Biochemist: The target is an ATP synthase F1 complex delta/epsilon subunit N-terminal domain-containing protein from Katanobacteria.

Target sequence: MLNTIPKDIKLFLNMQSQDRVFHKGGVETVTGLNDKGEFDILPQHANFISLVRNYIIIDKGLKTEKKFAIAKGILRTTKNRVDIFLD

Starting nanobody, numbered sequentially along the chain: QVQLVESGGGMVQPGGSLRLSCAASGFTFSSYLMSWVRRAPGKGPEWVSTIMRDGSNTYYADSVKGRFTISRDNAKNTLYLQMNSLKPEDTALYYCARNNGFEISTDGLDYWGQGTQVTVSS

The predicted pose of the binder on its target:
């Protein structure tokens, strides 16, 4: 369930490996899993870098929710952009 | 020529266990994520579980976590679902399915087997 995300502000997600694109486009939220647990990326987040493993969820709790199986990767946020580089 | 053949279904009392198998042929089994999906009477398909190509990660619907275990044997081209602590609401036709990619959903499945019936009743 998304908290109070301001209207008109979305994340731009680029999730890819060396040889394929998993998702590229606007999303409401991104959810990942690292060694400390599950975490959420909302619009207007500060810069953040994390390992991710097992899964990525786009728009968790919304009608547009999608869940992806992954092995591992690196998630990086800058402003309203999320880049995920998968192995 | 892709074939997925499920087996191991049957009738069991609540709290019981069953192990489903799925024999795969016609494709390189070890190159694909595999899933179990079920269809209860009068309902649409419900994703149950998915396993990574090498078995390193497994994923479960909330309704079956802790009770069901997905596994695979790539040398035998076989997918498994161990079902423990079965409940009447687990009654369904269970399908083995091949993932078209890495999305975990019923929409990401390109080939399905014929299904094996699991009936849980007192």
């Amino acid at each position: 369930m998304l908290n109070t995300i301001p209207k008109d502000i979305k994340l731009f997600l680029n999730m890819q490996s060396q040889d394929r694109v998993f998702h590229k486009g606007g999303v409401e939220t991104v959810t990942g899993l690292n060694d400390k647990g599950e975490f959420d990326i909302l619009p207007q987040h500060a810069n953040f870098i994390s390992l991710v493993r097992n899964y990525i969820i786009i728009d968790k709790g919304l009608k547009t929710e999608k869940k992806f199986a992954i092995a591992k990767g690196i998630l990086r946020t800058t402003k309203n952009r999320v880049d995920i580089f998968l192995d | 020529q892709v074939q997925l053949v499920e087996s191991g279904g049957g009738m069991v009392q609540p709290g019981g266990s069953l192990r489903l198998s799925c024999a795969a042929s016609g494709f390189t089994f070890s190159s694909y994520l595999m899933s179990w999906v079920r269809r209860a009477p009068g309902k649409g398909p419900e994703w149950v579980s998915t396993i990574m190509r090498d078995g390193s990660n497994t994923y479960y619907a909330d309704s079956v976590k802790g009770r069901f275990t997905i596994s695979r044997d790539n040398a035998k081209n076989t997918l498994y679902l161990q079902m423990n602590s079965l409940k009447p609401e687990d009654t369904a036709l269970y399908y083995c399915a091949r993932n078209n990619g890495f999305e975990i959903s019923t929409d990401g499945l390109d080939y399905w087997g014929q299904g094996t019936q699991v009936t849980v009743s007192s």

Structural biologist: All structures and binding changes here are computational predictions, not measurements.

Biochemist: The binder's Glu103, in CDR3, rests against the target's Lys66 and Phe68. Is E103I beneficial, detrimental or neutral?

Structural biologist: Detrimental, by prediction. The mutant has no reliable bound pose, so its contacts cannot tell us why. The starting design stays.

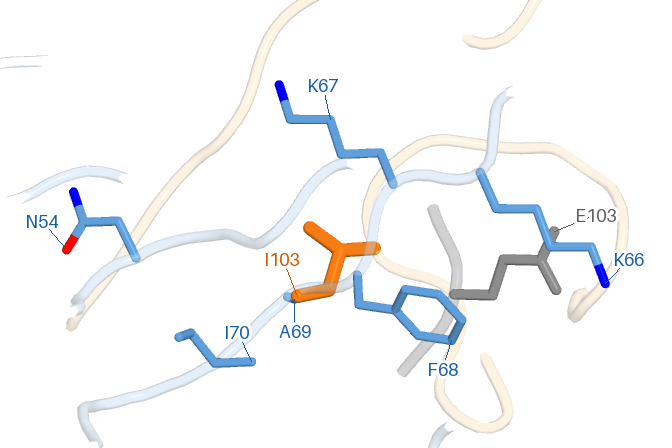
E103I overlaid on the earlier pose near target Lys66 and Phe68, with the old side chain gray, the new one orange and target residues blue. Only one of the repeated predictions is pictured each time, with dashes for its possible hydrogen bonds; a bond that most other predictions lack is treated as absent in the text.

Biochemist: Leu33 in CDR1 grazes target Ala69. Ile104 in CDR3 lies against target Lys67, Phe68 and Ala69, with a backbone-to-backbone hydrogen bond to Lys67. Would the nanobody fare better or worse with L33D+I104L?

Structural biologist: Worse, as modelled, with no dependable pose, so the pair is dropped. A charge beside the target's nonpolar Ala69 could be costly, but this mutant cannot separate the two mutations.

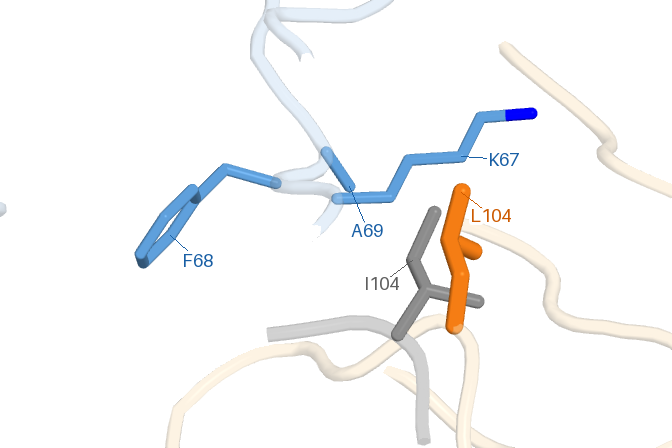
I104L overlaid on the earlier pose, beside target Lys67, Phe68 and Ala69.

Biochemist: Gly101 in CDR3 has no consistent contact with the target. Suppose G101N is introduced. What happens?

Structural biologist: Predicted binding improves, and G101N is carried forward. Asn101 only brushes target Arg20 and Phe68, but the binder's neighbouring Asn100 gains a backbone hydrogen bond to Arg20. Replacing a flexible glycine may steady the loop in a shape that allows this bond.

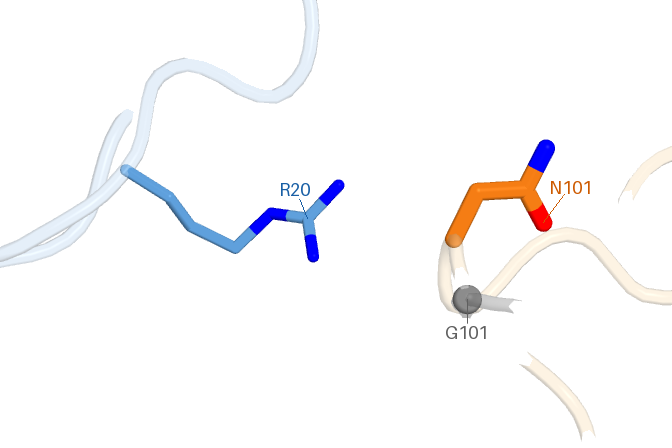
G101N beside target Arg20.

Biochemist: Tyr59 in CDR2 hydrogen-bonds to the backbone of target Asn54 and leans on that residue and Ala69, which binder Leu33 skims. How would you label L33F+Y59G?

Structural biologist: Strongly detrimental in the prediction, and neither is kept. No convincing pose emerges. Glycine removes the ring and its hydroxyl, while phenylalanine may crowd position 33; either could be responsible.

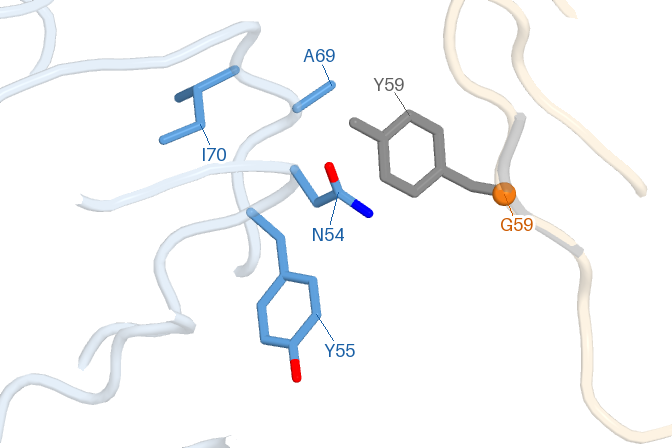
Y59G overlaid on the earlier pose, near target Asn54, Tyr55, Ala69 and Ile70.

Biochemist: Asn57 in CDR2 hydrogen-bonds to the backbone of target Ile70. Hypothetically, is N57L better or worse?

Structural biologist: Better, as computed, and it joins G101N in the best design so far. Leu57 gives up that bond and settles against target Asn54, while binder Met52 loses its packing with target Ala69. Leucine's close fit may be worth more than a hydrogen bond that competes with water.

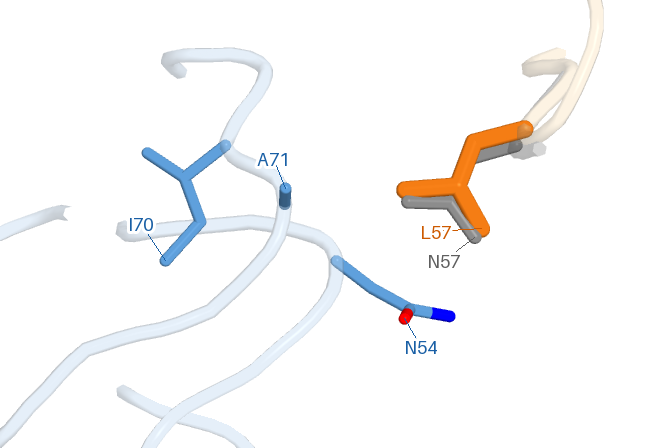
N57L with target Asn54, Ile70 and Ala71.

Biochemist: Binder Glu103 still lies against target Lys66 and Phe68. Suppose E103I goes into this version?

Structural biologist: Little change is predicted, so glutamate stays. Ile103 keeps the Phe68 contact and loses Lys66. The same mutation hurts the starting design, so its effect seems to depend on the surrounding binder sequence.

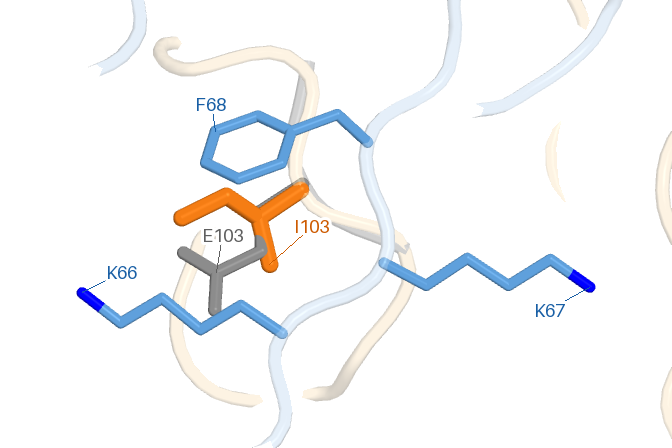
E103I with target Lys66, Lys67 and Phe68.

Biochemist: Phe102 in CDR3 sits against target Arg20 and Phe22, and its backbone hydrogen-bonds to that of target Ala69. Which label fits F102D?

Structural biologist: Detrimental, the model says, so Phe102 remains. Asp102 keeps the backbone bond and the Phe22 contact, and forms a salt bridge with Arg20. However, the binder's Arg53 now lies close to that same arginine. Repulsion between them, together with the loss of the ring, may outweigh the salt bridge.

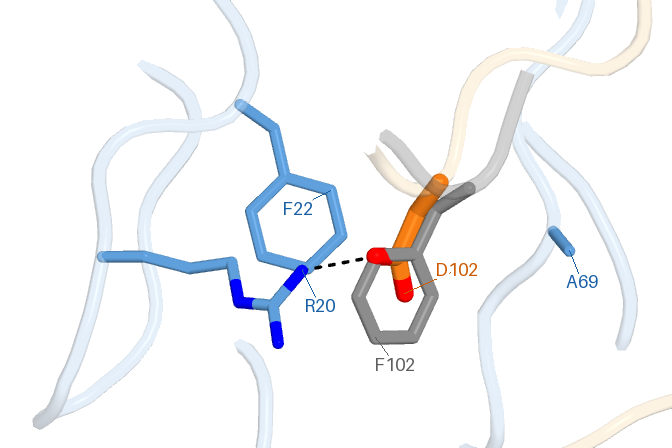
F102D with target Arg20, Phe22 and Ala69.

Biochemist: Binder Leu57 rests on target Asn54. Would L57T make this a better or worse binder?

Structural biologist: Worse, by prediction, and leucine is retained. Thr57 hardly reaches Asn54, although binder Met52 regains its contact with target Ala69. Threonine and asparagine both trail leucine, which suggests that the position favors a larger nonpolar surface.

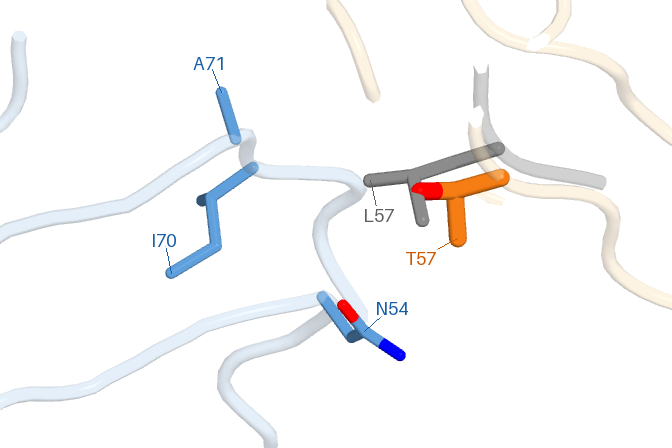
L57T with target Asn54, Ile70 and Ala71.

Biochemist: Binder Leu33 makes only glancing contact with target Ala69. What happens if L33F is introduced alone?

Structural biologist: Binding is expected to weaken sharply, with no trustworthy pose, so Leu33 stays. Perhaps the ring disturbs how the binding loops sit together. Since L33F alone does such damage, L33F+Y59G cannot tell us how much binder Tyr59 matters.

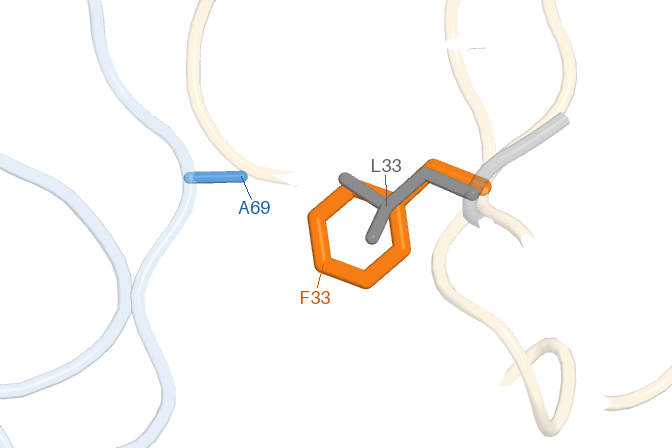
L33F beside target Ala69.

Biochemist: Binder Glu103 contacts target Lys66 and Phe68, while binder Ile104 runs along target Lys67 to Ala69. Is E103L+I104Y beneficial, detrimental or neutral?

Structural biologist: Highly detrimental, as modelled, and the pair is discarded. The binder cannot be placed reliably. Position 103 tolerates isoleucine in this background, so I suspect the bulky tyrosine, though neither mutation is isolated.

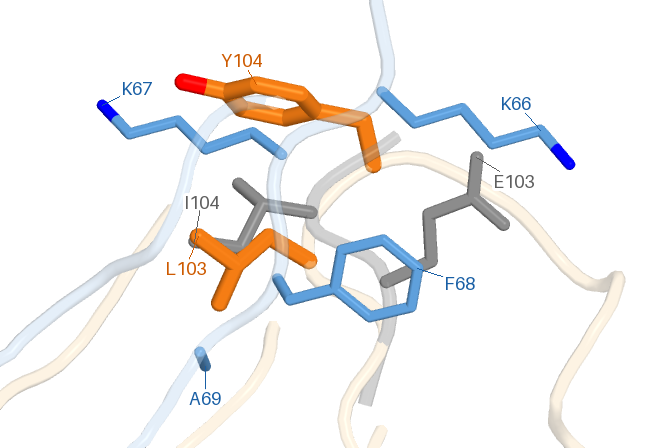
E103L+I104Y with target Lys66, Lys67, Phe68 and Ala69.

Biochemist: In the best design so far, Asn100 of CDR3 only brushes target Arg20. Would N100D be better or worse?

Structural biologist: Neither, according to the prediction, so asparagine stays. Asp100 makes a backbone hydrogen bond to Arg20, but asparagine can make that too. The added negative charge brings no evident benefit.

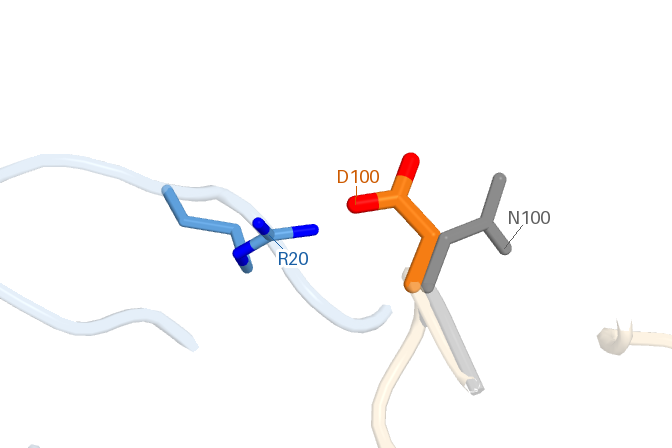
N100D beside target Arg20.

Biochemist: Binder Asn101 skims target Arg20 and Phe68. Binder Phe102 presses on target Arg20 and Phe22 and bonds to the Ala69 backbone. Suppose N101Y+F102L is introduced?

Structural biologist: Computed binding falls steeply, no credible pose is found, and neither mutation is kept. Tyrosine may not fit the loop, or leucine may be a poor substitute for the flat ring. Their effects cannot be separated here.

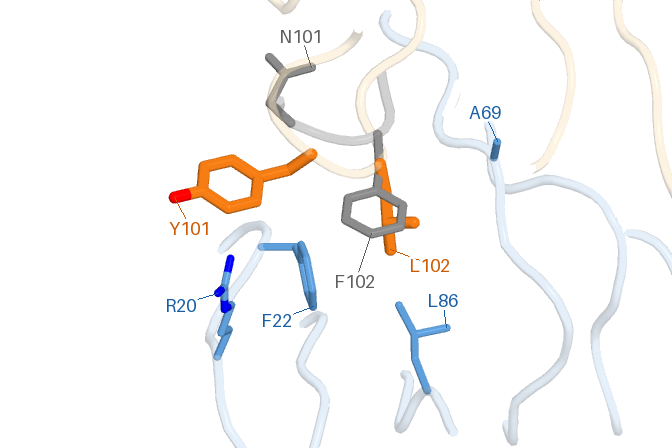
N101Y+F102L with target Arg20, Phe22, Ala69 and Leu86.

Biochemist: Binder Ile104 pairs its backbone with target Lys67 and nestles against that residue, Phe68 and Ala69. What is your label for I104Q?

Structural biologist: Severely detrimental in the model, so it is not adopted. There is no reliable pose to inspect. Glutamine could in principle make the same backbone bond, so the likelier problem is a polar amide where hydrophobic packing is needed.

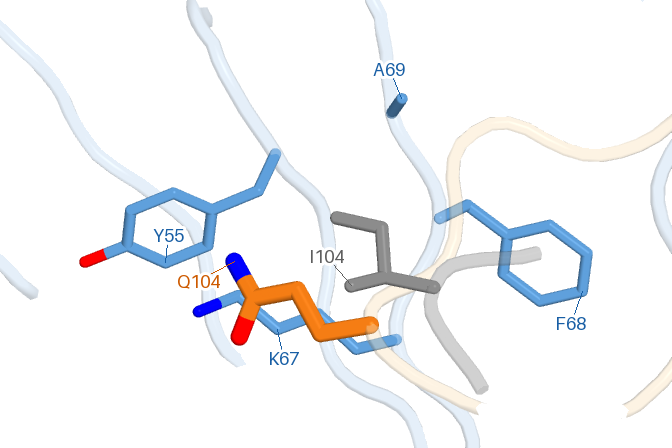
I104Q overlaid on the earlier pose, near target Tyr55, Lys67, Phe68 and Ala69.

Biochemist: Binder Asn101 touches target Arg20 and Phe68 only lightly. Hypothetically, does N101I help or hurt?

Structural biologist: It hurts predicted binding greatly and leaves the pose uncertain, so Asn101 stays. Glycine and asparagine both adopt backbone angles that are difficult for beta-branched isoleucine, so this position may be mainly about loop shape.

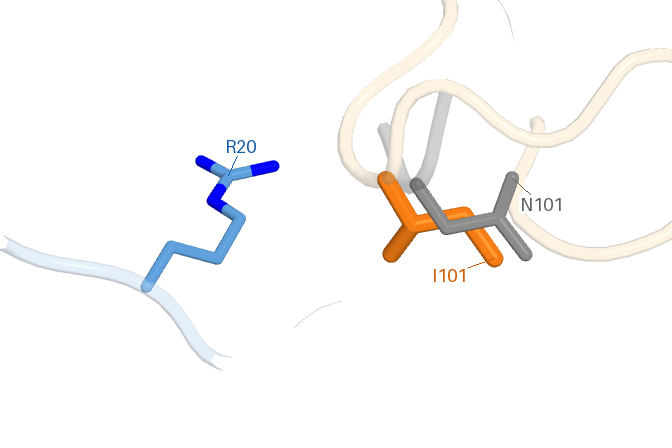
N101I beside target Arg20.

Biochemist: Met52 in CDR2 lies on target Ile70 and Ala71. Binder Ile104 has its backbone bond to target Lys67 and its packing from there to Ala69. What would M52Y+I104L do?

Structural biologist: It is predicted to improve binding, and both mutations are carried forward. Tyr52 covers target Ala69 as well as Ile70 and Ala71, while Leu104 keeps isoleucine's contacts. A broad ring plausibly suits a surface with small alanine side chains, but the gain belongs to the pair. It also hints that aspartate is the trouble in L33D+I104L.

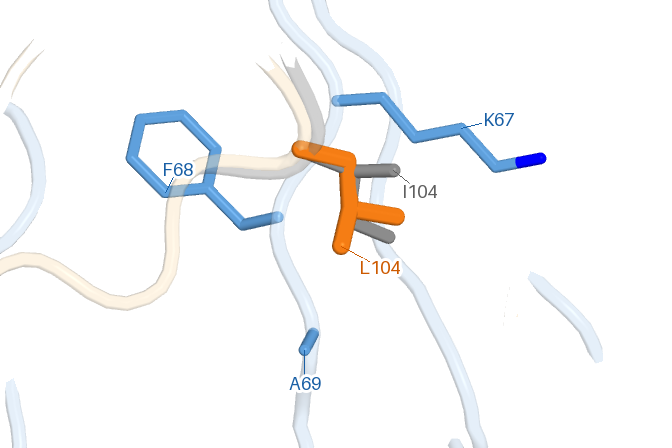
I104L with target Lys67, Phe68 and Ala69.

Biochemist: Binder Phe102 meets target Arg20 and Phe22, with its backbone bonded to Ala69. Is F102M beneficial, detrimental or neutral?

Structural biologist: Very detrimental, as computed, so phenylalanine stays. Met102 keeps the backbone bond and contacts target Phe22, Ala69 and Ile70, but loses Arg20. Binder Tyr52 also loses its packing on Ala69. An aromatic ring can lie against both an arginine and another ring, which flexible methionine probably does less well.

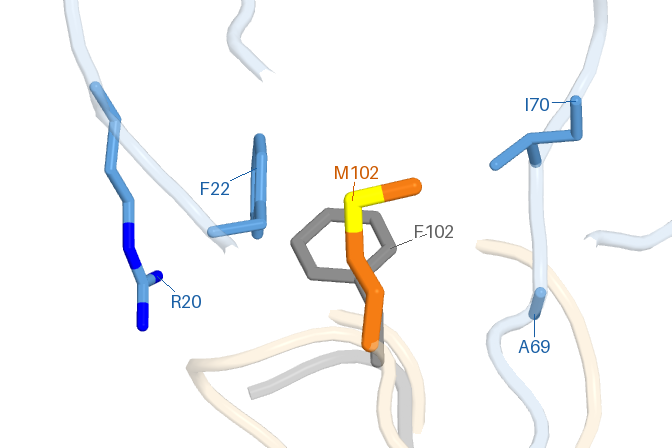
F102M with target Arg20, Phe22, Ala69 and Ile70.

Biochemist: Binder Tyr52 spans target Ala69 to Ala71, and binder Asn100 has a backbone hydrogen bond to target Arg20. Would Y52I+N100D be better or worse?

Structural biologist: Worse, in the prediction, and the pair is set aside. Asp100 retains the bond, but Ile52 merely grazes Ala69. N100D alone is about neutral in an earlier background, so lost coverage at position 52 is the likelier cause.

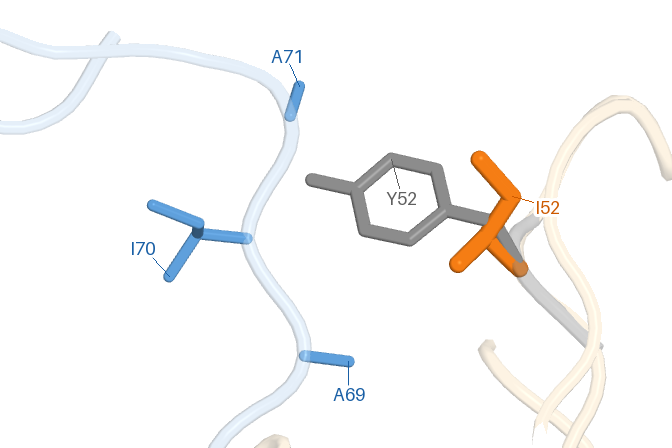
Y52I with target Ala69, Ile70 and Ala71.

Biochemist: Which design comes out best overall?

Structural biologist: The one with M52Y+N57L+G101N+I104L. Its predicted binding is far better than the starting design's, and its interface is modelled with confidence.

Its sequence: QVQLVESGGGMVQPGGSLRLSCAASGFTFSSYLMSWVRRAPGKGPEWVSTIYRDGSLTYYADSVKGRFTISRDNAKNTLYLQMNSLKPEDTALYYCARNNNFELSTDGLDYWGQGTQVTVSS

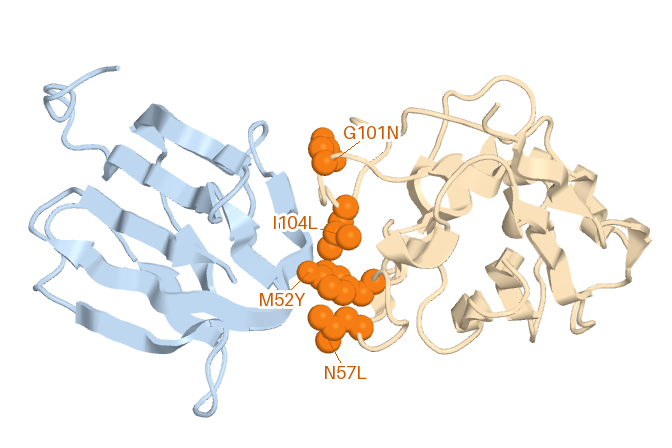
The whole final complex, with the target pale blue, the binder pale orange and side chains that differ from the start as orange spheres.

Biochemist: So what does this target want from a binder?

Structural biologist: The predictions favor a CDR3 that pairs with a target strand, through backbone hydrogen bonds from binder positions 102 and 104 to target Ala69 and Lys67. They favor aromatic phenylalanine at 102, against target Arg20 and Phe22, and aliphatic leucine or isoleucine at 104. Asparagine does best at binder position 101, perhaps by helping the backbone at 100 reach Arg20. Binder Glu103 lies on target Lys66 and Phe68, and no replacement tried improves on it.

In CDR2, they favor broad packing: Tyr52 over target Ala69 to Ala71, seen together with binder Leu104, and Leu57 against target Asn54. Binder Tyr59 adds packing and a hydrogen bond to the Asn54 backbone, though its own contribution is never isolated.

On the binder, they argue against losing the ring at 102, polar glutamine at 104, isoleucine at 101, small threonine at 57 and bulky phenylalanine at 33. Adding a negative charge near target Arg20 brings no predicted gain, and even positions that scarcely meet the target can be costly to change.